# Designing a minibinder for a DUF3775 domain-containing protein

The target is a DUF3775 domain-containing protein from Alphaproteobacteria.

Target sequence: MELTIALETLCRIMLRAREYEVLIPDTDPDEGSNASDDGAVDAIEDDGDNPAEAEVRAAVDDLAEDEQTELIALALVGRGDFEAGEWAEALEAAAEESADTADWILAQPAFSTDLENGMAAFDLSCGGIGTIV

Starting binder sequence: SSLREYYEAIGEPLVPQLSALIRAALEGGDYEAIRGRYLEVRALVRKYAPYASEHMQQRLNMRAGWLERVLAELKAQ

This is the structural model for those sequences.
């Protein structure tokens, strides 16, 4: 398996997605009804602005189309839709996805975990990158 | 268990069959022929997959859903 997307790029996107997921603890419920309720109001009722969301979109939108396909495919493997030996099929499924890649990523309930697990299926990890002295 | 292993063995051949039908539909094959074959495979998936592991269920259900979407697009052409 050869990736066009750089490992450092994967790890940056994983981090940004993880930050987003912490700020948006529930991605399944109707988001429109929860934004103005008690306990969810931080001072931004209609603003929906999530700085982590903007960071994810910027990082993903900088990718070439084939890099975006690889990113989705890794998440599909990590999610359990495909085994690592089915990489060509995972790429095909990812390429079939018609949604904007950032929108797709932000809609996933556990994208950062799926990406981490998908990378691990190919012996890739971020554990050593941020700690190299 | 041996029962889980048995149901895994039944489910495993269904994965490549669904993959082949997906590819045929993506390449613009005969809608009625692909749909007919899919319905046969789907009946087997519905019968046996609930007794297989969650991993096997995920692999089968993902492909069935993908094929249904691709078949809908093929029909609309």

Every structure and every effect of a sequence change described here is a computer prediction, not a measurement.

## The target's Glu83 and Glu86

Q: Is the variant with binder Arg59 to Glu predicted to outperform the starting design at binding?

A: No, it is predicted to underperform. Arg59, on the binder's third helix, rests against target Glu83 and forms salt bridges with Glu83 and Glu86, both in a loop. With glutamate here, the model cannot place the binder with confidence. A negative side chain facing these carboxylates would plausibly trade attraction for repulsion. The starting design remains the reference, the best design so far, on which each new variant is built.

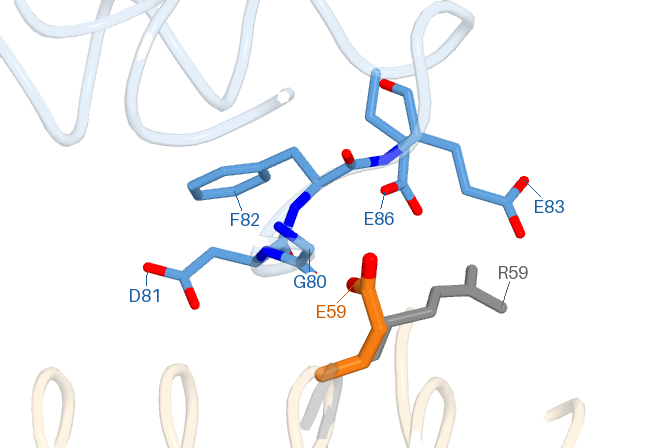
Binder Arg59 to Glu, overlaid on the earlier design's pose near target Glu83 and Glu86, with the old side chain in gray, the new one in orange and target residues in blue. Only one of the repeated predictions is pictured each time, with dashes for its possible hydrogen bonds; only those that persist from model to model count as bonds in the text.

## Around the target's Glu92 and Glu96

Q: What is binder Leu26 to Ala likely to do to binding?

A: Likely nothing. Leu26, on the first helix, leans on target Glu92, whereas the shorter alanine makes no consistent contact. A hydrocarbon side chain cannot pair with glutamate's charge, so the lost contact was probably worth little. The reference keeps leucine.

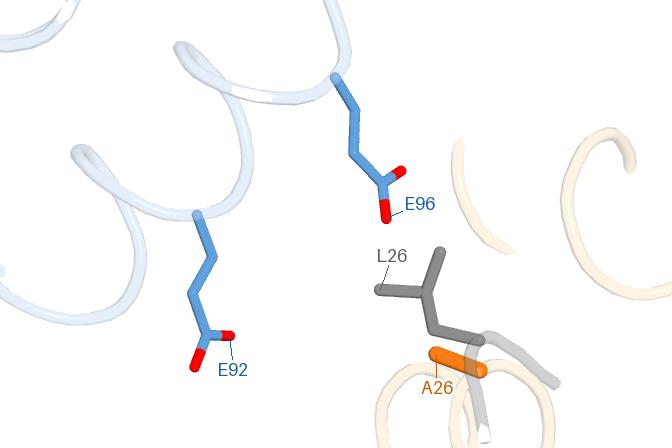
Binder Leu26 to Ala, with target Glu92 and Glu96.

Q: Tell me whether the binder's Val70 to Ile variant gains or loses predicted affinity for the target.

A: Neither; predicted affinity is about the same. Val70, on the third helix, only grazes target Glu96, and isoleucine has no lasting contact despite its extra carbon. The position seems peripheral, and valine stays.

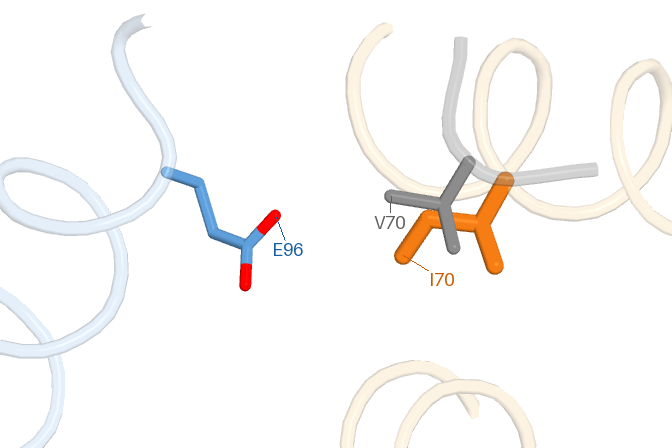
Binder Val70 to Ile, with target Glu96.

## Back to the acidic loop

Q: Does the variant with binder Arg59 to Lys outperform the reference in predicted binding?

A: No, it underperforms in the prediction. Lysine keeps the positive charge, yet the arrangement in which Arg59 bridges target Glu83 and Glu86 gives way to an uncertain placement of the binder. Charge alone appears insufficient. Arginine reaches farther, and its flat guanidinium group can donate hydrogen bonds across a wider span than lysine's amine, which may matter when engaging neighboring carboxylates. Arg59 is retained.

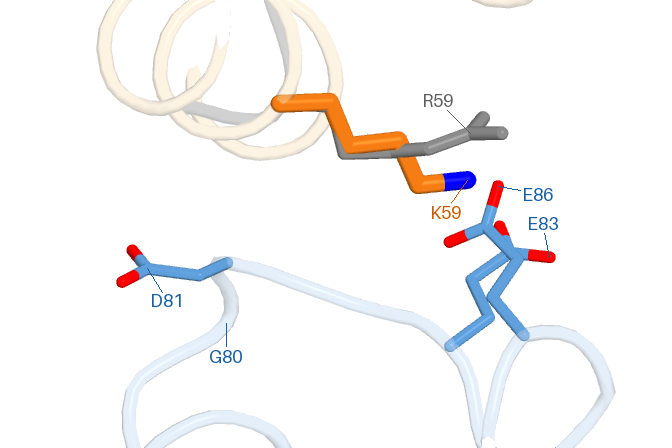
Binder Arg59 to Lys, overlaid on the earlier design's pose near target Glu83 and Glu86.

## The binder's first helix

Q: What is binder Leu26 to Arg likely to do to binding?

A: Likely enhance it. Where leucine merely lay against target Glu92, arginine forms salt bridges with Glu92 and Glu96 and also packs against Glu96. These glutamates sit one turn apart on a target helix, a convenient spacing for a long, positive side chain. Since alanine made little difference here, the gain probably comes from the new charge pairing rather than from removing leucine. This variant becomes the reference.

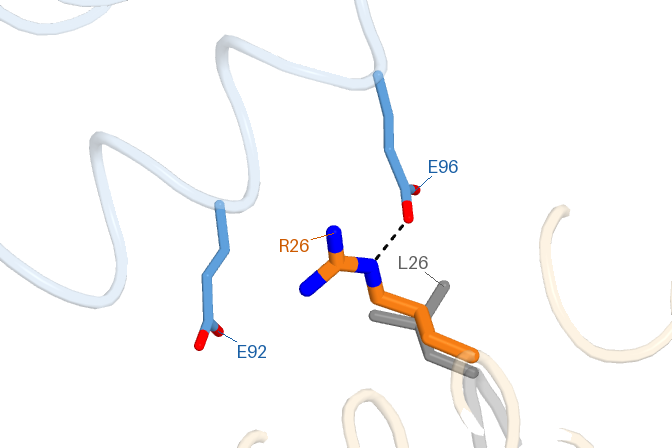
Binder Leu26 to Arg, with target Glu92 and Glu96.

Q: Tell me whether the binder's Arg23 to Pro variant is expected to gain or lose affinity.

A: It is expected to lose a great deal. Arg23 only brushes target Glu92, so its contacts hardly explain why the proline variant has no reliable docked pose. The likelier cause is the backbone. Proline lacks the amide hydrogen that a helix needs for its hydrogen bonding, and it could distort the first helix, which also carries Arg26. The substitution is dropped.

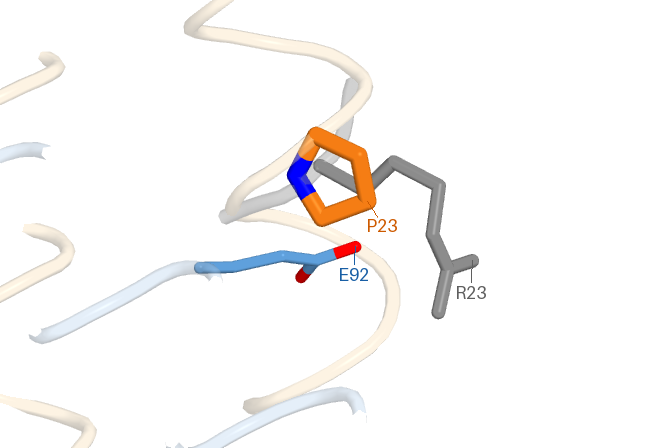
Binder Arg23 to Pro, overlaid on the earlier design's pose near target Glu92.

## The patch around the target's Phe82

Q: Is the variant with binder Met62 to Phe predicted to outperform the reference?

A: Yes, and by a wide margin. Met62, on the third helix, packs against target Asp81 and Phe82. Phenylalanine keeps those contacts and also reaches Leu76 and Ala93, on the target helices either side of the loop. Together with Phe82, they form a hydrophobic patch in an otherwise very acidic surface, and a broad, rigid ring seems to cover it better than methionine's slender chain. The new reference carries both Arg26 and Phe62.

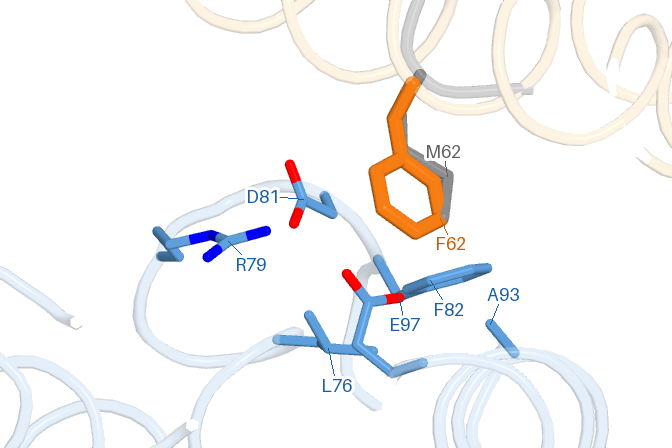
Binder Met62 to Phe, with target residues including Leu76, Asp81, Phe82 and Ala93.

## Along the loop, from Arg79 to Glu89 of the target

Q: What is binder Gln58 to Glu likely to do to binding?

A: Likely diminish it sharply. In the reference, Gln58 on the third helix hydrogen-bonds to target Asp81 and to the backbone of Arg79, while nestling against Gly80 and Asp81. Glutamate has almost the same shape, but it loses these contacts and puts a negative charge near Asp81. Repulsion, along with the loss of the amide's hydrogen bond donor, is the probable explanation. Glutamine stays.

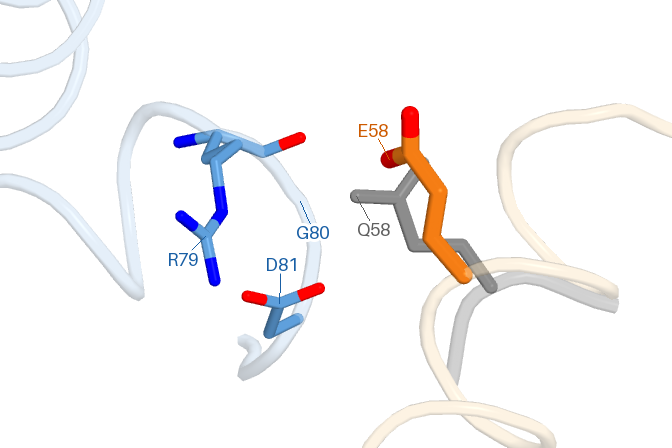
Binder Gln58 to Glu, with target Arg79, Gly80 and Asp81.

Q: Tell me whether the binder's Val15 to Ile variant gains or loses affinity in the model.

A: Neither; modelled affinity is essentially unchanged. From the first helix, valine and isoleucine both make only glancing contact with target Glu86. A little more hydrocarbon presumably offers nothing to a carboxylate at the rim of the interface, and the reference keeps Val15.

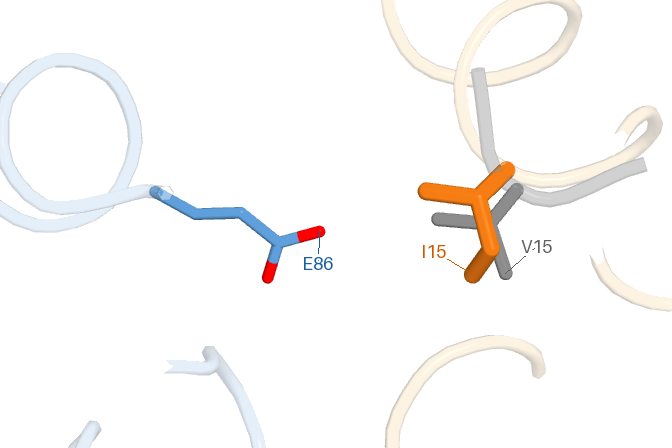
Binder Val15 to Ile, with target Glu86.

Q: Does the variant with binder Gln58 to Arg outperform the reference in predicted binding?

A: Yes, it is predicted to bind better. Arginine preserves the hydrogen bond to the backbone of target Arg79, packs against that residue instead of Gly80 and Asp81, and forms a salt bridge with Asp81 where glutamine had a hydrogen bond. It also brings its positive charge close to that of Arg79, but any penalty is apparently outweighed. Arg58 joins Arg26 and Phe62 in the reference.

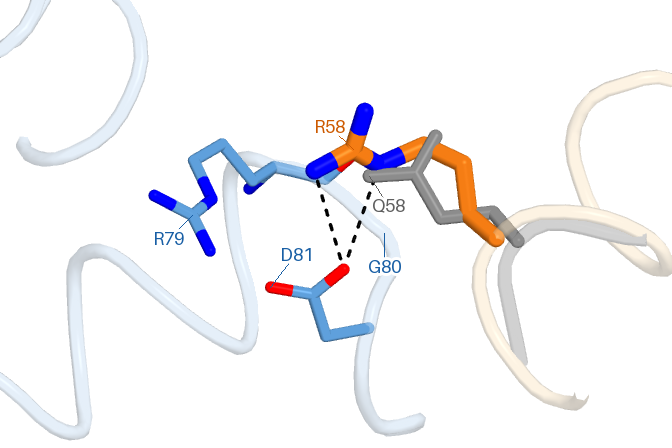
Binder Gln58 to Arg, with target Arg79, Gly80 and Asp81.

Q: What is binder Arg63 to Lys likely to do to binding?

A: Likely weaken it greatly. Arg63, on the third helix, hydrogen-bonds to the backbone of target Asp81, lies against Phe82, and forms salt bridges with Glu86 and Glu89. With lysine, the prediction no longer settles on a trustworthy complex. A compact amine probably cannot serve all these partners at once as a guanidinium group can, even though the charge is the same. Arg63 stays.

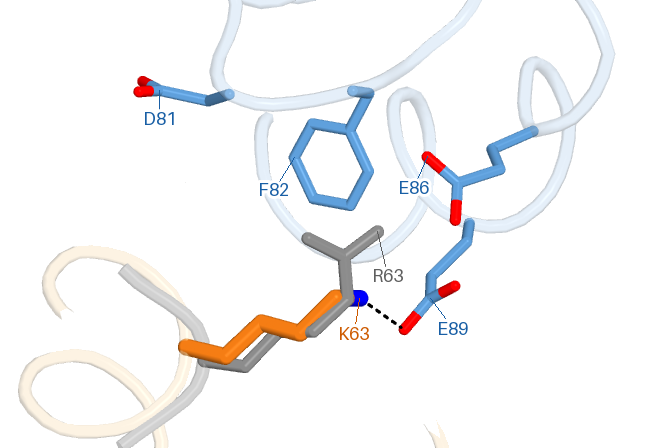
Binder Arg63 to Lys, with target Asp81, Phe82, Glu86 and Glu89.

Q: Tell me whether the binder's Arg59 to His variant gains or loses predicted affinity.

A: It loses predicted affinity, and the loss is large. No dependable pose emerges to replace the one with Arg59's salt bridges to target Glu83 and Glu86. Histidine is shorter and mostly uncharged at neutral pH. Taken with the glutamate and lysine variants, this suggests that the position needs arginine's combination of charge, reach and hydrogen bonding. The reference is unchanged.

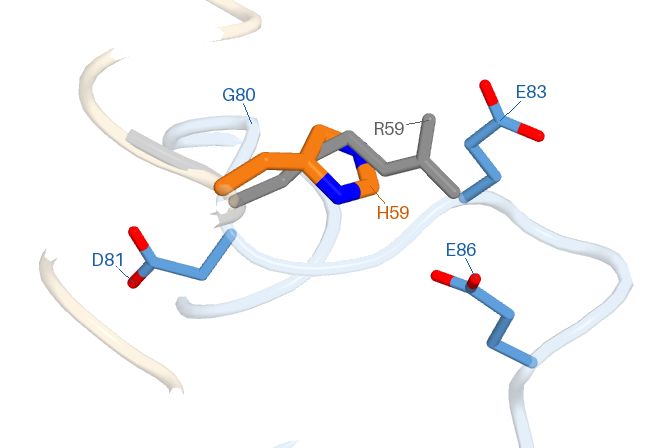
Binder Arg59 to His, overlaid on the earlier design's pose near target Glu83 and Glu86.

## The target's Asp81 and its neighbors

Q: Is the variant with binder Arg58 to His predicted to outperform the reference?

A: No, they are predicted to perform alike. Histidine simply rests on target Gly80, giving up the salt bridge with Asp81 and the contacts with Arg79. Elsewhere, binder Glu12 comes near the like-charged target Glu83. Relief from sitting beside the positive Arg79 may offset some of this, but the contacts do not really explain the even result. Arg58 is kept.

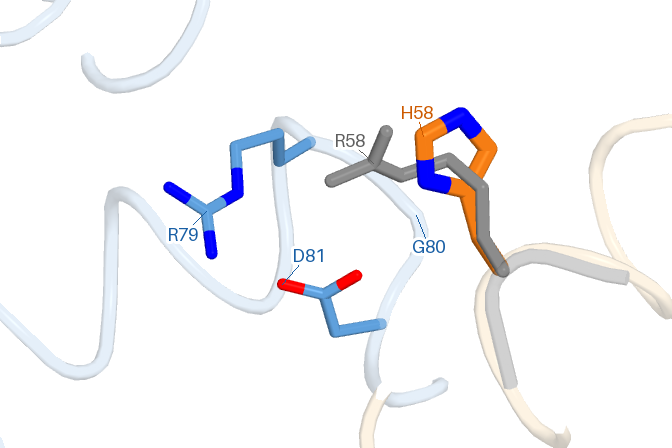
Binder Arg58 to His, with target Arg79, Gly80 and Asp81.

Q: What is binder Phe62 to Leu likely to do to binding?

A: Likely diminish it severely. Phenylalanine spans target Leu76, Asp81, Phe82 and Ala93, whereas the leucine variant cannot be docked with any confidence. Leucine is hydrophobic too, but it is smaller and branched, so the patch seems to depend on size and shape as well. Phe62 remains.

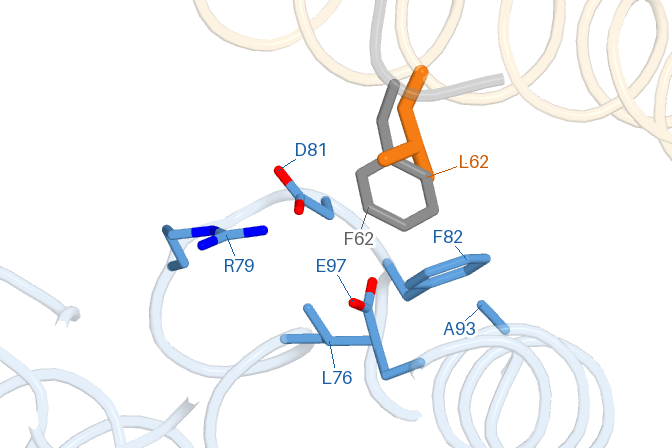
Binder Phe62 to Leu, with target residues including Leu76, Asp81, Phe82 and Ala93.

Q: Tell me whether the binder's Arg58 to Asn variant is expected to gain or lose affinity.

A: Neither; expected affinity is about level. Asparagine holds on to the hydrogen bond with the backbone of target Arg79, while shedding the packing against it, the nearby like charge and the Asp81 salt bridge. As with histidine, that salt bridge appears dispensable. The contacts leave it unclear why asparagine matches arginine when the similar glutamine does not. The reference keeps Arg58.

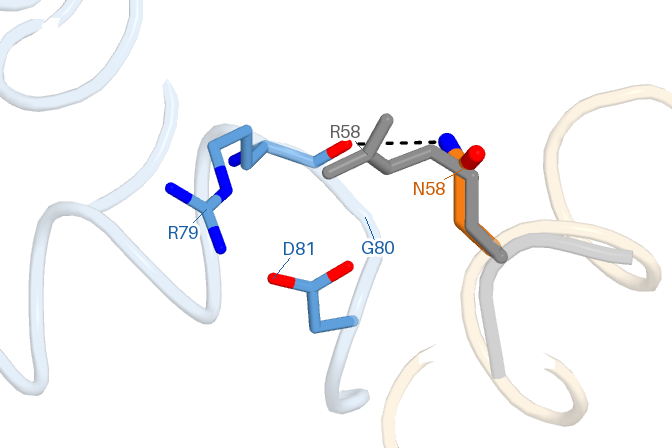
Binder Arg58 to Asn, with target Arg79, Gly80 and Asp81.

Q: Does the variant with binder Phe62 to Ile outperform the reference in predicted binding?

A: No, it is predicted to fall far short. Isoleucine touches only target Asp81, leaving Leu76, Phe82 and Ala93 behind, and binder His55 also loses its packing against target Gly80. Like methionine and leucine, it seems unable to fill the space as the aromatic ring does. The substitution is not carried forward.

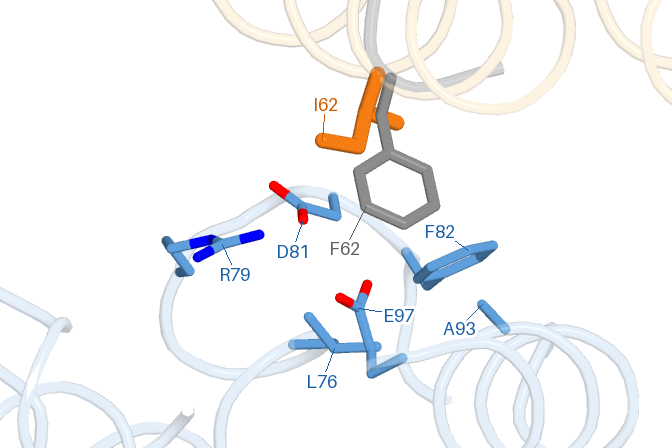
Binder Phe62 to Ile, with target residues including Leu76, Asp81, Phe82 and Ala93.

## What this target wants from a binder

The best design carries Leu26 to Arg, Gln58 to Arg and Met62 to Phe. It is predicted to bind far better than the starting design, with a confidently modelled interface.

Final binder sequence: SSLREYYEAIGEPLVPQLSALIRAAREGGDYEAIRGRYLEVRALVRKYAPYASEHMQRRLNFRAGWLERVLAELKAQ

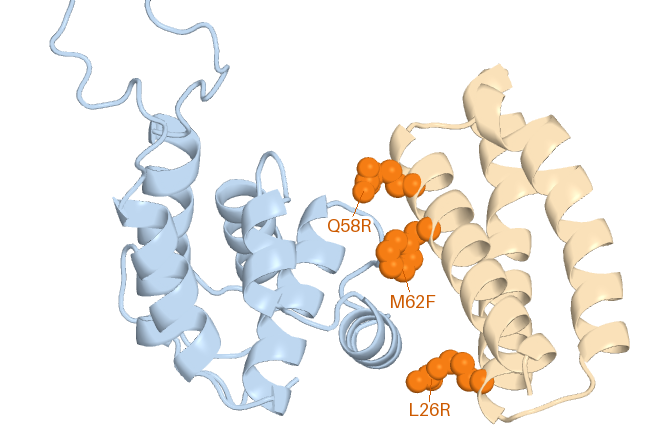
The whole final complex, with the target in pale blue, the binder in pale orange and the side chains that differ from the start as orange spheres.

The predictions favor an aromatic center surrounded by arginines. At binder position 62, phenylalanine covers the target's Leu76, Phe82 and Ala93 and does much better than methionine, leucine or isoleucine. Binder Arg59 pairs with target Glu83 and Glu86, and binder Arg63 with Glu86 and Glu89; lysine is a poor stand-in at either position. Binder Arg26 extends the interface to target Glu92 and Glu96.

Binder position 58 is more forgiving: arginine improves on glutamine, but histidine and asparagine do about as well as arginine. Binder Ser19 hydrogen-bonds to target Glu89, His55 meets Gly80, and Trp66 lies across Phe82, Glu89, Glu92 and Ala93 while hydrogen-bonding to Glu96. None of these binder residues is varied, so their importance is untested.

The predictions argue against glutamate at binder positions 58 and 59, histidine at 59, smaller aliphatic side chains at 62, and proline within the first helix at 23. They show no benefit from enlarging valine to isoleucine at the peripheral positions 15 and 70.